Biochemist: The target is ZapA, a cell division protein from Vagococcus. Its sequence: MTQTKNRYKAKIANKTYTIIGTESKVHMDIVTEIANKQLAEIRDIAPETTLENASILLGINALSDQLKKEEKAMRLEAQMKKMTAEMEELKNKMKRTEELEARLEKYTSLENSAKEALVNGGEQLELTDQELSPQEAQSIMNQQVREKIQQNSHEFK

The starting 80-residue minibinder: GSSLSDDQAVGLLFAFLAIAAVARKSKLRTPEARKKFREEIIKVIEGVRSGEEKVTFKLGNNEIKLDLKDKTIEKDLDAN

Where does it sit?

Structural biologist: Against target helices and a neighbouring strand. All structures and outcomes here are computed, not measured. Edited residues are always the binder's, and each mutant is compared with the working design, the best so far.

Biochemist: Strand residues Asp67 and Lys71 adjoin target Tyr17, Asp67 only faintly, and Lys71's backbone bonds to target Thr18. Is binding gained or reduced with p.Asp67Val+p.Lys71Phe?

Structural biologist: Greatly reduced, in prediction, with no reliable placement. Swapping charges for hydrophobic groups may disturb the sheet.

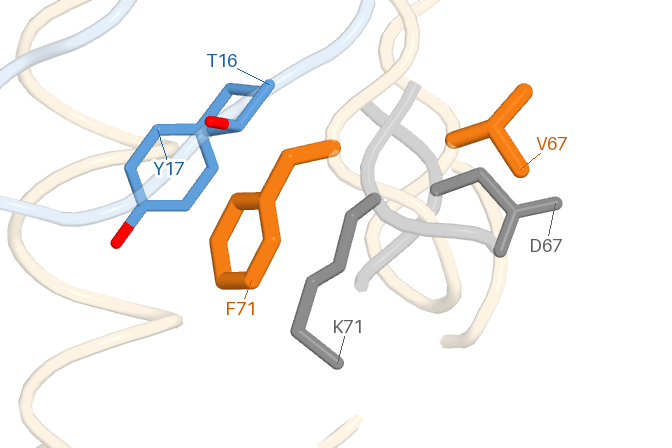
p.Asp67Val+p.Lys71Phe near target Thr16 and Tyr17, with old side chains gray, new ones orange and target residues blue. In every panel, a dashed line is a polar contact in that particular model; a bond that most other predictions lack is treated as absent in the text.

Biochemist: Phe16, in the first helix, touches target Gly59 and Leu63. Strand residue Ile73 touches target Tyr17 and Ile19, backbone-bonding to Thr18 and Ile20. Does p.Phe16Leu+p.Ile73Val gain or lose affinity?

Structural biologist: It gains predicted affinity and becomes the working design. Leu16 keeps target Gly59, while binder Phe37 takes up Leu63. Val73 loses Tyr17 but keeps the rest. Smaller side chains may seat better, though neither edit is isolated.

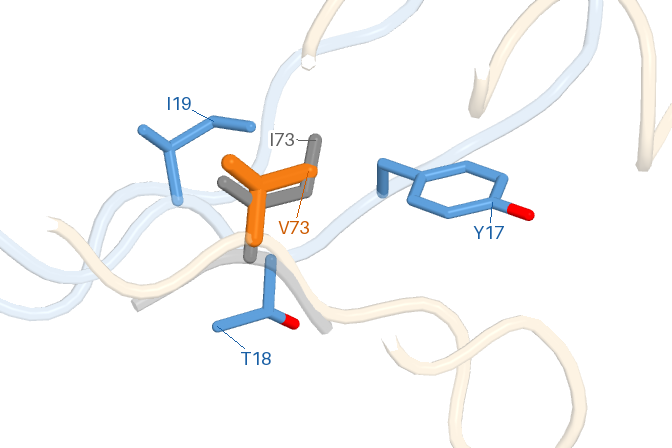
p.Ile73Val beside target Tyr17, Thr18 and Ile19.

Biochemist: On that helix, Val10 meets target Ile12 and Lys15, and Leu12 meets target Ile56. Does p.Val10Thr+p.Leu12Val hurt or help?

Structural biologist: It hurts modelled binding badly. Thr10 trades target Ile12 for Tyr17, and Val12 scarcely reaches Ile56. Added polarity and shorter reach probably weaken hydrophobic packing.

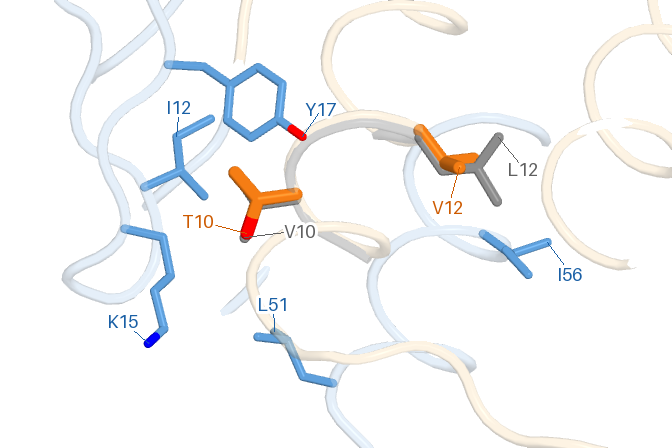
p.Val10Thr+p.Leu12Val with target Ile12, Lys15, Tyr17 and Ile56.

Biochemist: Loop residue Ser2 touches target Thr50, and helical Ala9 target Leu51 and Glu52. Loop residue Arg29 touches target Met74 and salt-bridges Glu77. Does p.Ser2Lys+p.Ala9Tyr+p.Arg29Phe improve affinity?

Structural biologist: No, predicted affinity drops steeply, and the arrangement becomes uncertain. Tyrosine may not fit alanine's space, and phenylalanine cannot form the salt bridge.

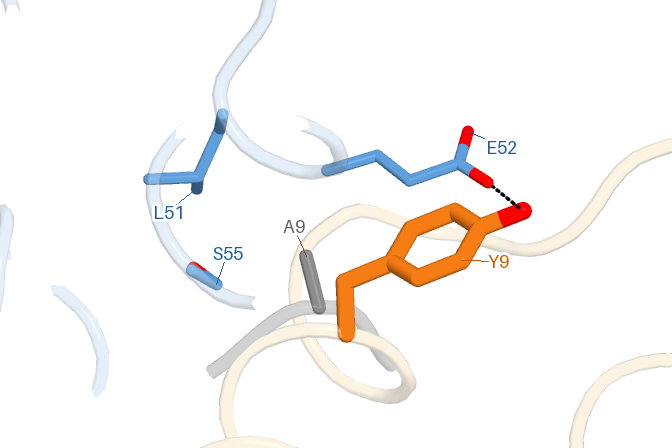
p.Ala9Tyr against target Leu51, Glu52 and Ser55.

Biochemist: In the first helix, Asp6 contacts target Lys15 and Leu51, and Ile19 target Leu63. Does p.Asp6Ile+p.Ile19Asp weaken or strengthen association?

Structural biologist: It weakens predicted association severely, leaving no trustworthy complex. Removing an acid near lysine and adding one beside leucine could both be costly.

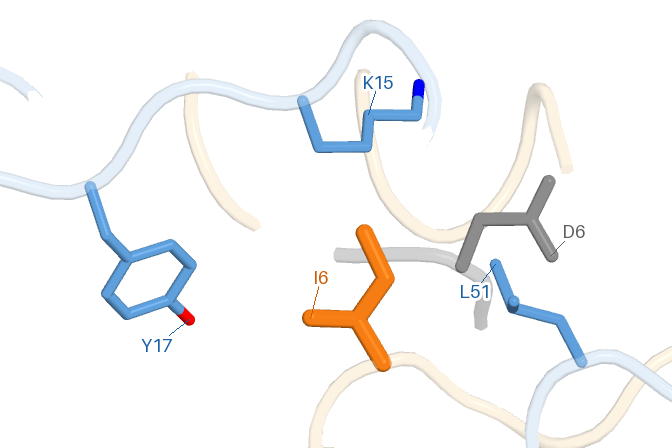
p.Asp6Ile overlaid on the earlier pose, near target Lys15 and Leu51.

Biochemist: Loop residue Leu4 touches and backbone-bonds to target Glu52. Helical Leu13 contacts target Ile12, Ser55 and Leu58. What is expected of p.Leu4Ala+p.Leu13Met?

Structural biologist: Probably diminished binding. Met13 keeps those partners, but Ala4 has no lasting contact, and binder Ile19 leaves target Leu63. Losing the loop's anchor may contribute.

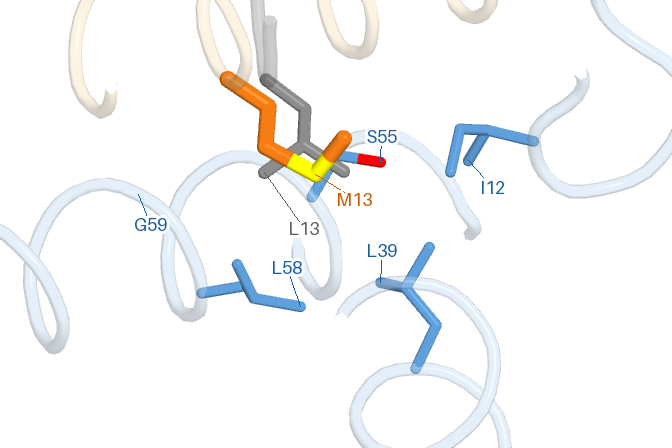
p.Leu13Met among target Ile12, Ser55 and Leu58.

Biochemist: Val73 backbone-bonds to target Thr18 and Ile20; along the same strand, Glu74 and Asp76 salt-bridge target Lys5. Is binding gained or reduced with p.Val73Pro+p.Glu74Gln+p.Asp76Glu?

Structural biologist: Sharply reduced, the prediction says, without a dependable fit. Proline lacks the amide hydrogen needed for strand pairing, and glutamine removes a charge; either could matter.

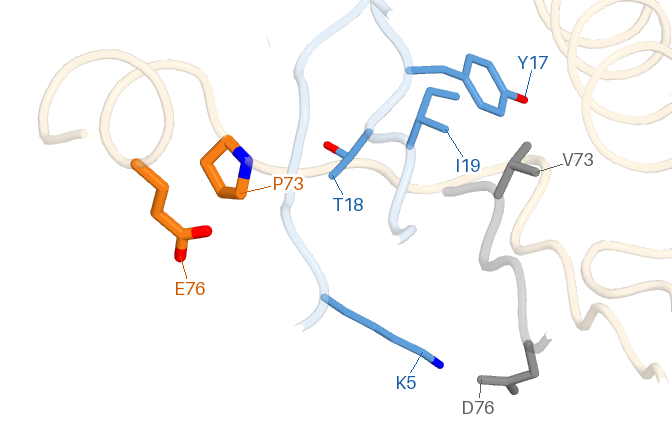
p.Val73Pro+p.Asp76Glu overlaid on the earlier pose, near target Lys5 and Thr18.

Biochemist: Loop residue Ser3 hydrogen-bonds to target Glu52, Val10 meets target Ile12 and Lys15, and Leu16 target Gly59. Does p.Ser3Pro+p.Val10Ile+p.Leu16Ile gain or lose affinity?

Structural biologist: It loses predicted affinity. Ile10 adds target Leu51 and Ile16 keeps Gly59, but Pro3 forfeits the hydrogen bonds, which may outweigh the extra packing.

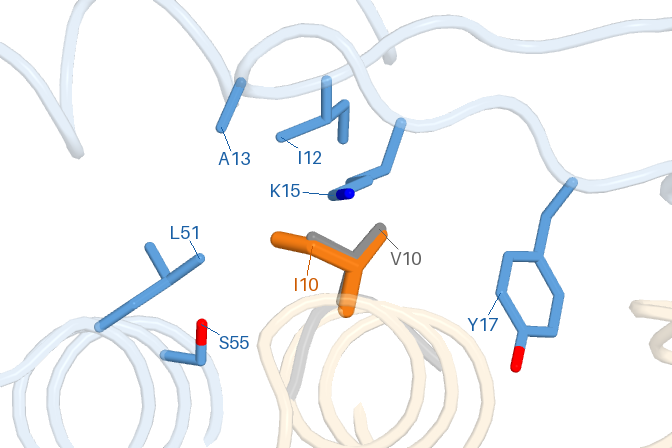
p.Val10Ile near target Ile12, Lys15 and Leu51.

Biochemist: Lys71 lies against target Tyr17 and backbone-bonds to Thr18; Glu74 contacts target Lys5 and Ile20. Does p.Lys71Gly+p.Glu74Leu hurt or help?

Structural biologist: It hurts predicted binding greatly, and no clear placement emerges. Glycine may loosen the strand, while leucine cannot salt-bridge.

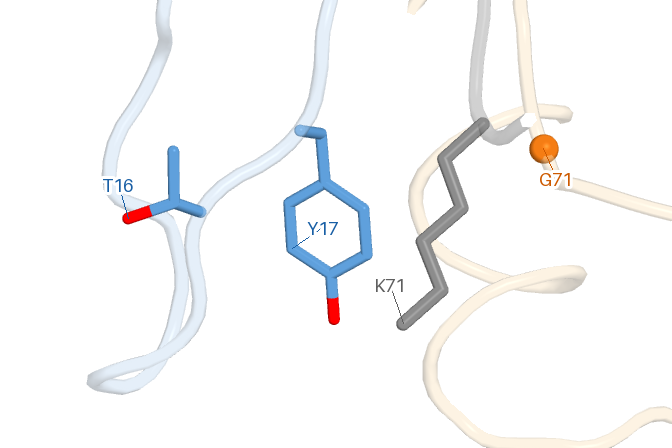
p.Lys71Gly beside target Thr16 and Tyr17.

Biochemist: Leu13 contacts target Ile12, Ser55 and Leu58; neighbouring Phe14 contacts target Ala10, Ile12, Tyr17 and Ile19; Asp67 grazes target Tyr17. Does p.Leu13Val+p.Phe14Val+p.Asp67Ile improve affinity?

Structural biologist: No, computed affinity plunges, with the docking unresolved. Valines may underfill this hydrophobic patch and suit a helix poorly.

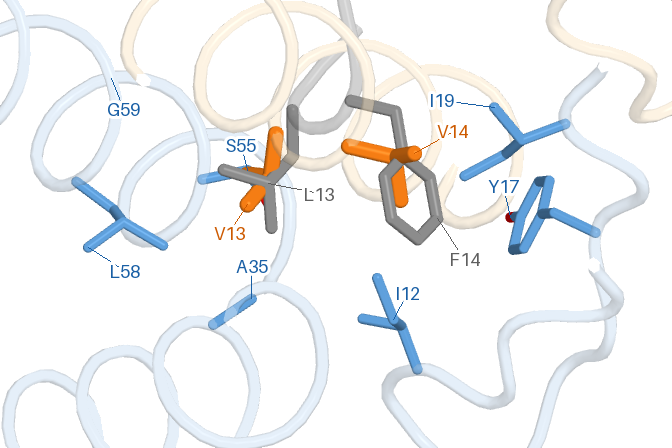
p.Leu13Val+p.Phe14Val facing target Ile12, Tyr17, Ile19 and Leu58.

Biochemist: Phe14 fills that patch, Ala20 further along touches target Leu63, and Arg49 in the second helix salt-bridges target Glu52. Does p.Phe14Leu+p.Ala20Val+p.Arg49Lys weaken or strengthen association?

Structural biologist: It strengthens predicted association and becomes the working design. Leu14 gives up only target Ala10, Val20 adds Ala62 and Gln66, and Lys49 keeps the bridge. Binder Leu13 shifts from target Ile12 to Leu39. Broader helix packing may explain the gain, but the edits share credit.

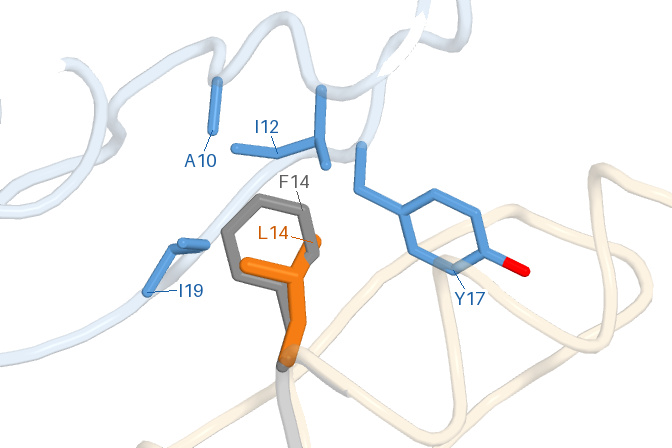
p.Phe14Leu with target Ala10, Ile12, Tyr17 and Ile19.

Biochemist: Leu13 now touches target Leu39, Ser55 and Leu58; Glu74 still contacts target Lys5 and Ile20. What is expected of p.Leu13Lys+p.Glu74Asp?

Structural biologist: Probably much diminished binding, with no convincing complex. Burying a charge among leucines is a plausible cause.

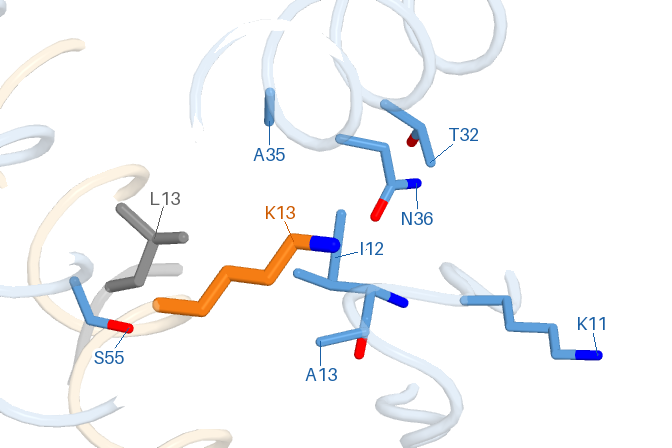
p.Leu13Lys overlaid on the earlier pose, near target Ile12, Ala35 and Ser55.

Biochemist: Glu74 has those same partners, and loop residue Leu77 has no stable one. Is binding gained or reduced with p.Glu74Asp+p.Leu77Phe?

Structural biologist: Neither; predicted binding is about unchanged, so this isn't kept. Asp74 retains both contacts, and Phe77 brushes target Glu23. The shorter acid seems sufficient, pointing to Lys13 in the previous mutant.

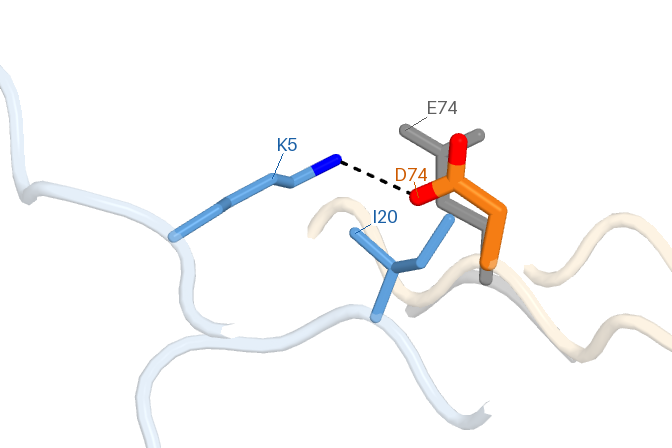
p.Glu74Asp beside target Lys5 and Ile20.

Biochemist: Ile19 touches target Leu63, and Arg34 in the second helix lies against and salt-bridges target Glu71. Does p.Ile19Phe+p.Arg34Lys gain or lose affinity?

Structural biologist: Neither; predicted affinity is roughly conserved, and the working design stays. Phe19 only skims Leu63, while Lys34 keeps the bridge. Preserving hydrophobicity and charge may suffice.

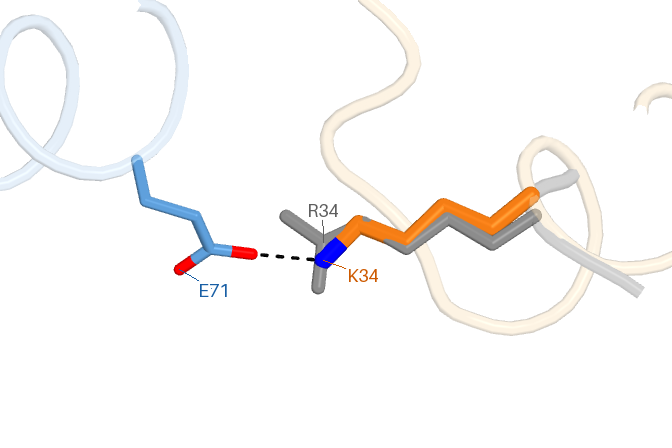
p.Arg34Lys facing target Glu71.

Biochemist: Strand residue Thr72 grazes target Tyr17 and Thr18. Lys75 backbone-bonds to target Ile20, touches Gly21 and salt-bridges Glu23. Does p.Thr72Ile+p.Lys75Val hurt or help?

Structural biologist: Neither, in prediction, so it is set aside. Val75 keeps only the backbone bond, while Ile72 reaches target Ile20, perhaps compensating.

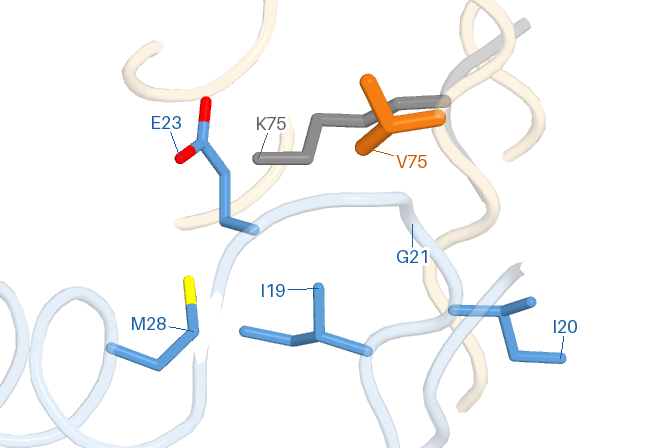
p.Lys75Val near target Ile20, Gly21 and Glu23.

Biochemist: Loop residue Leu68 brushes target Tyr17, and Asp76 salt-bridges target Lys5. Does p.Leu68Met+p.Asp76Asn improve affinity?

Structural biologist: No, predicted affinity is steady, and neither edit is adopted. Met68 stays marginal; Asn76 hydrogen-bonds to Lys5, apparently an adequate substitute.

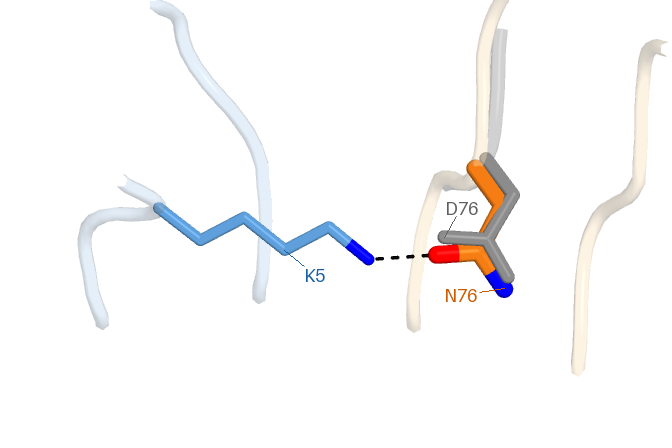
p.Asp76Asn beside target Lys5.

Biochemist: Val20 contacts target Ala62, Leu63 and Gln66; strand residues Leu66 and Asp67 skim target Tyr17. Does p.Val20Ile+p.Leu66Trp+p.Asp67Glu weaken or strengthen association?

Structural biologist: It weakens predicted association greatly, with no credible placement. Every side chain grows, so crowding is possible, but the contacts identify no culprit.

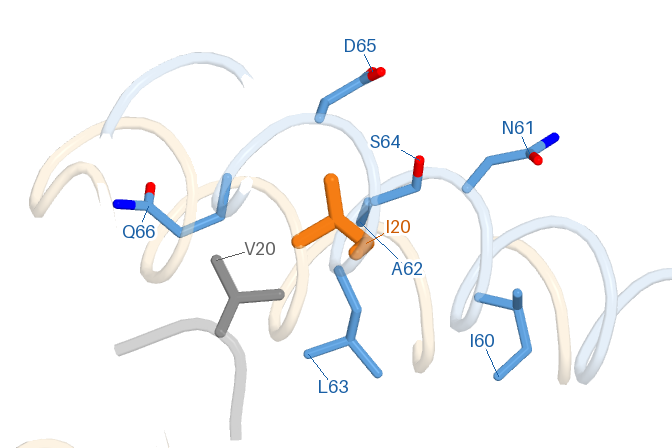
p.Val20Ile overlaid on the earlier pose, near target Ala62, Leu63 and Gln66.

Biochemist: Which design comes out best?

Structural biologist: The one carrying p.Phe14Leu+p.Phe16Leu+p.Ala20Val+p.Arg49Lys+p.Ile73Val, predicted to bind far better than the start, with a confidently modelled interface: GSSLSDDQAVGLLLALLAIVAVARKSKLRTPEARKKFREEIIKVIEGVKSGEEKVTFKLGNNEIKLDLKDKTVEKDLDAN

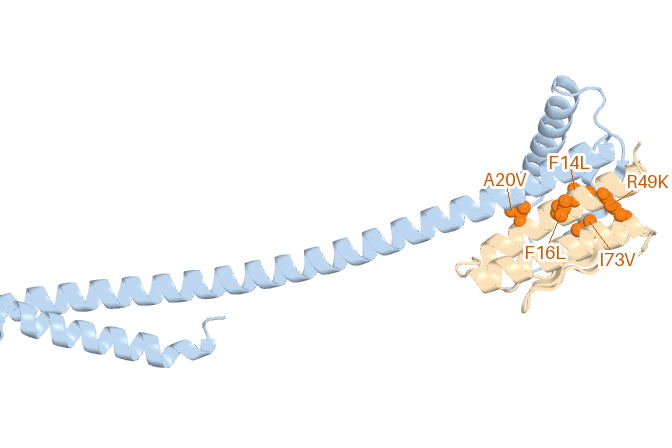
The final complex, target pale blue and binder pale orange, with changed side chains as orange spheres.

Biochemist: What does this target want from a binder?

Structural biologist: The predictions favor a first helix with medium-sized aliphatic side chains: binder Val10, Leu12, Leu13, Leu14, Leu16 and Val20, covering target Ile12, Tyr17, Ile56, Leu58, Gly59 and Leu63, with a small residue at binder position 9. They also favor binder residues 71 to 75 pairing with the backbone of target Thr18 and Ile20.

Around that core, they favor an acid at binder position 74 for target Lys5, bases at 29, 34 and 49 for target Glu77, Glu71 and Glu52, and binder Ser3 and Leu4 holding target Glu52. Binder positions 75 and 76 seem tolerant of losing their charge.

They disfavor charges on the hydrophobic face, valines at binder positions 12 to 14, proline or glycine in the pairing strand, and replacing binder Asp67. Because the edits come in groups, each individual preference remains an inference.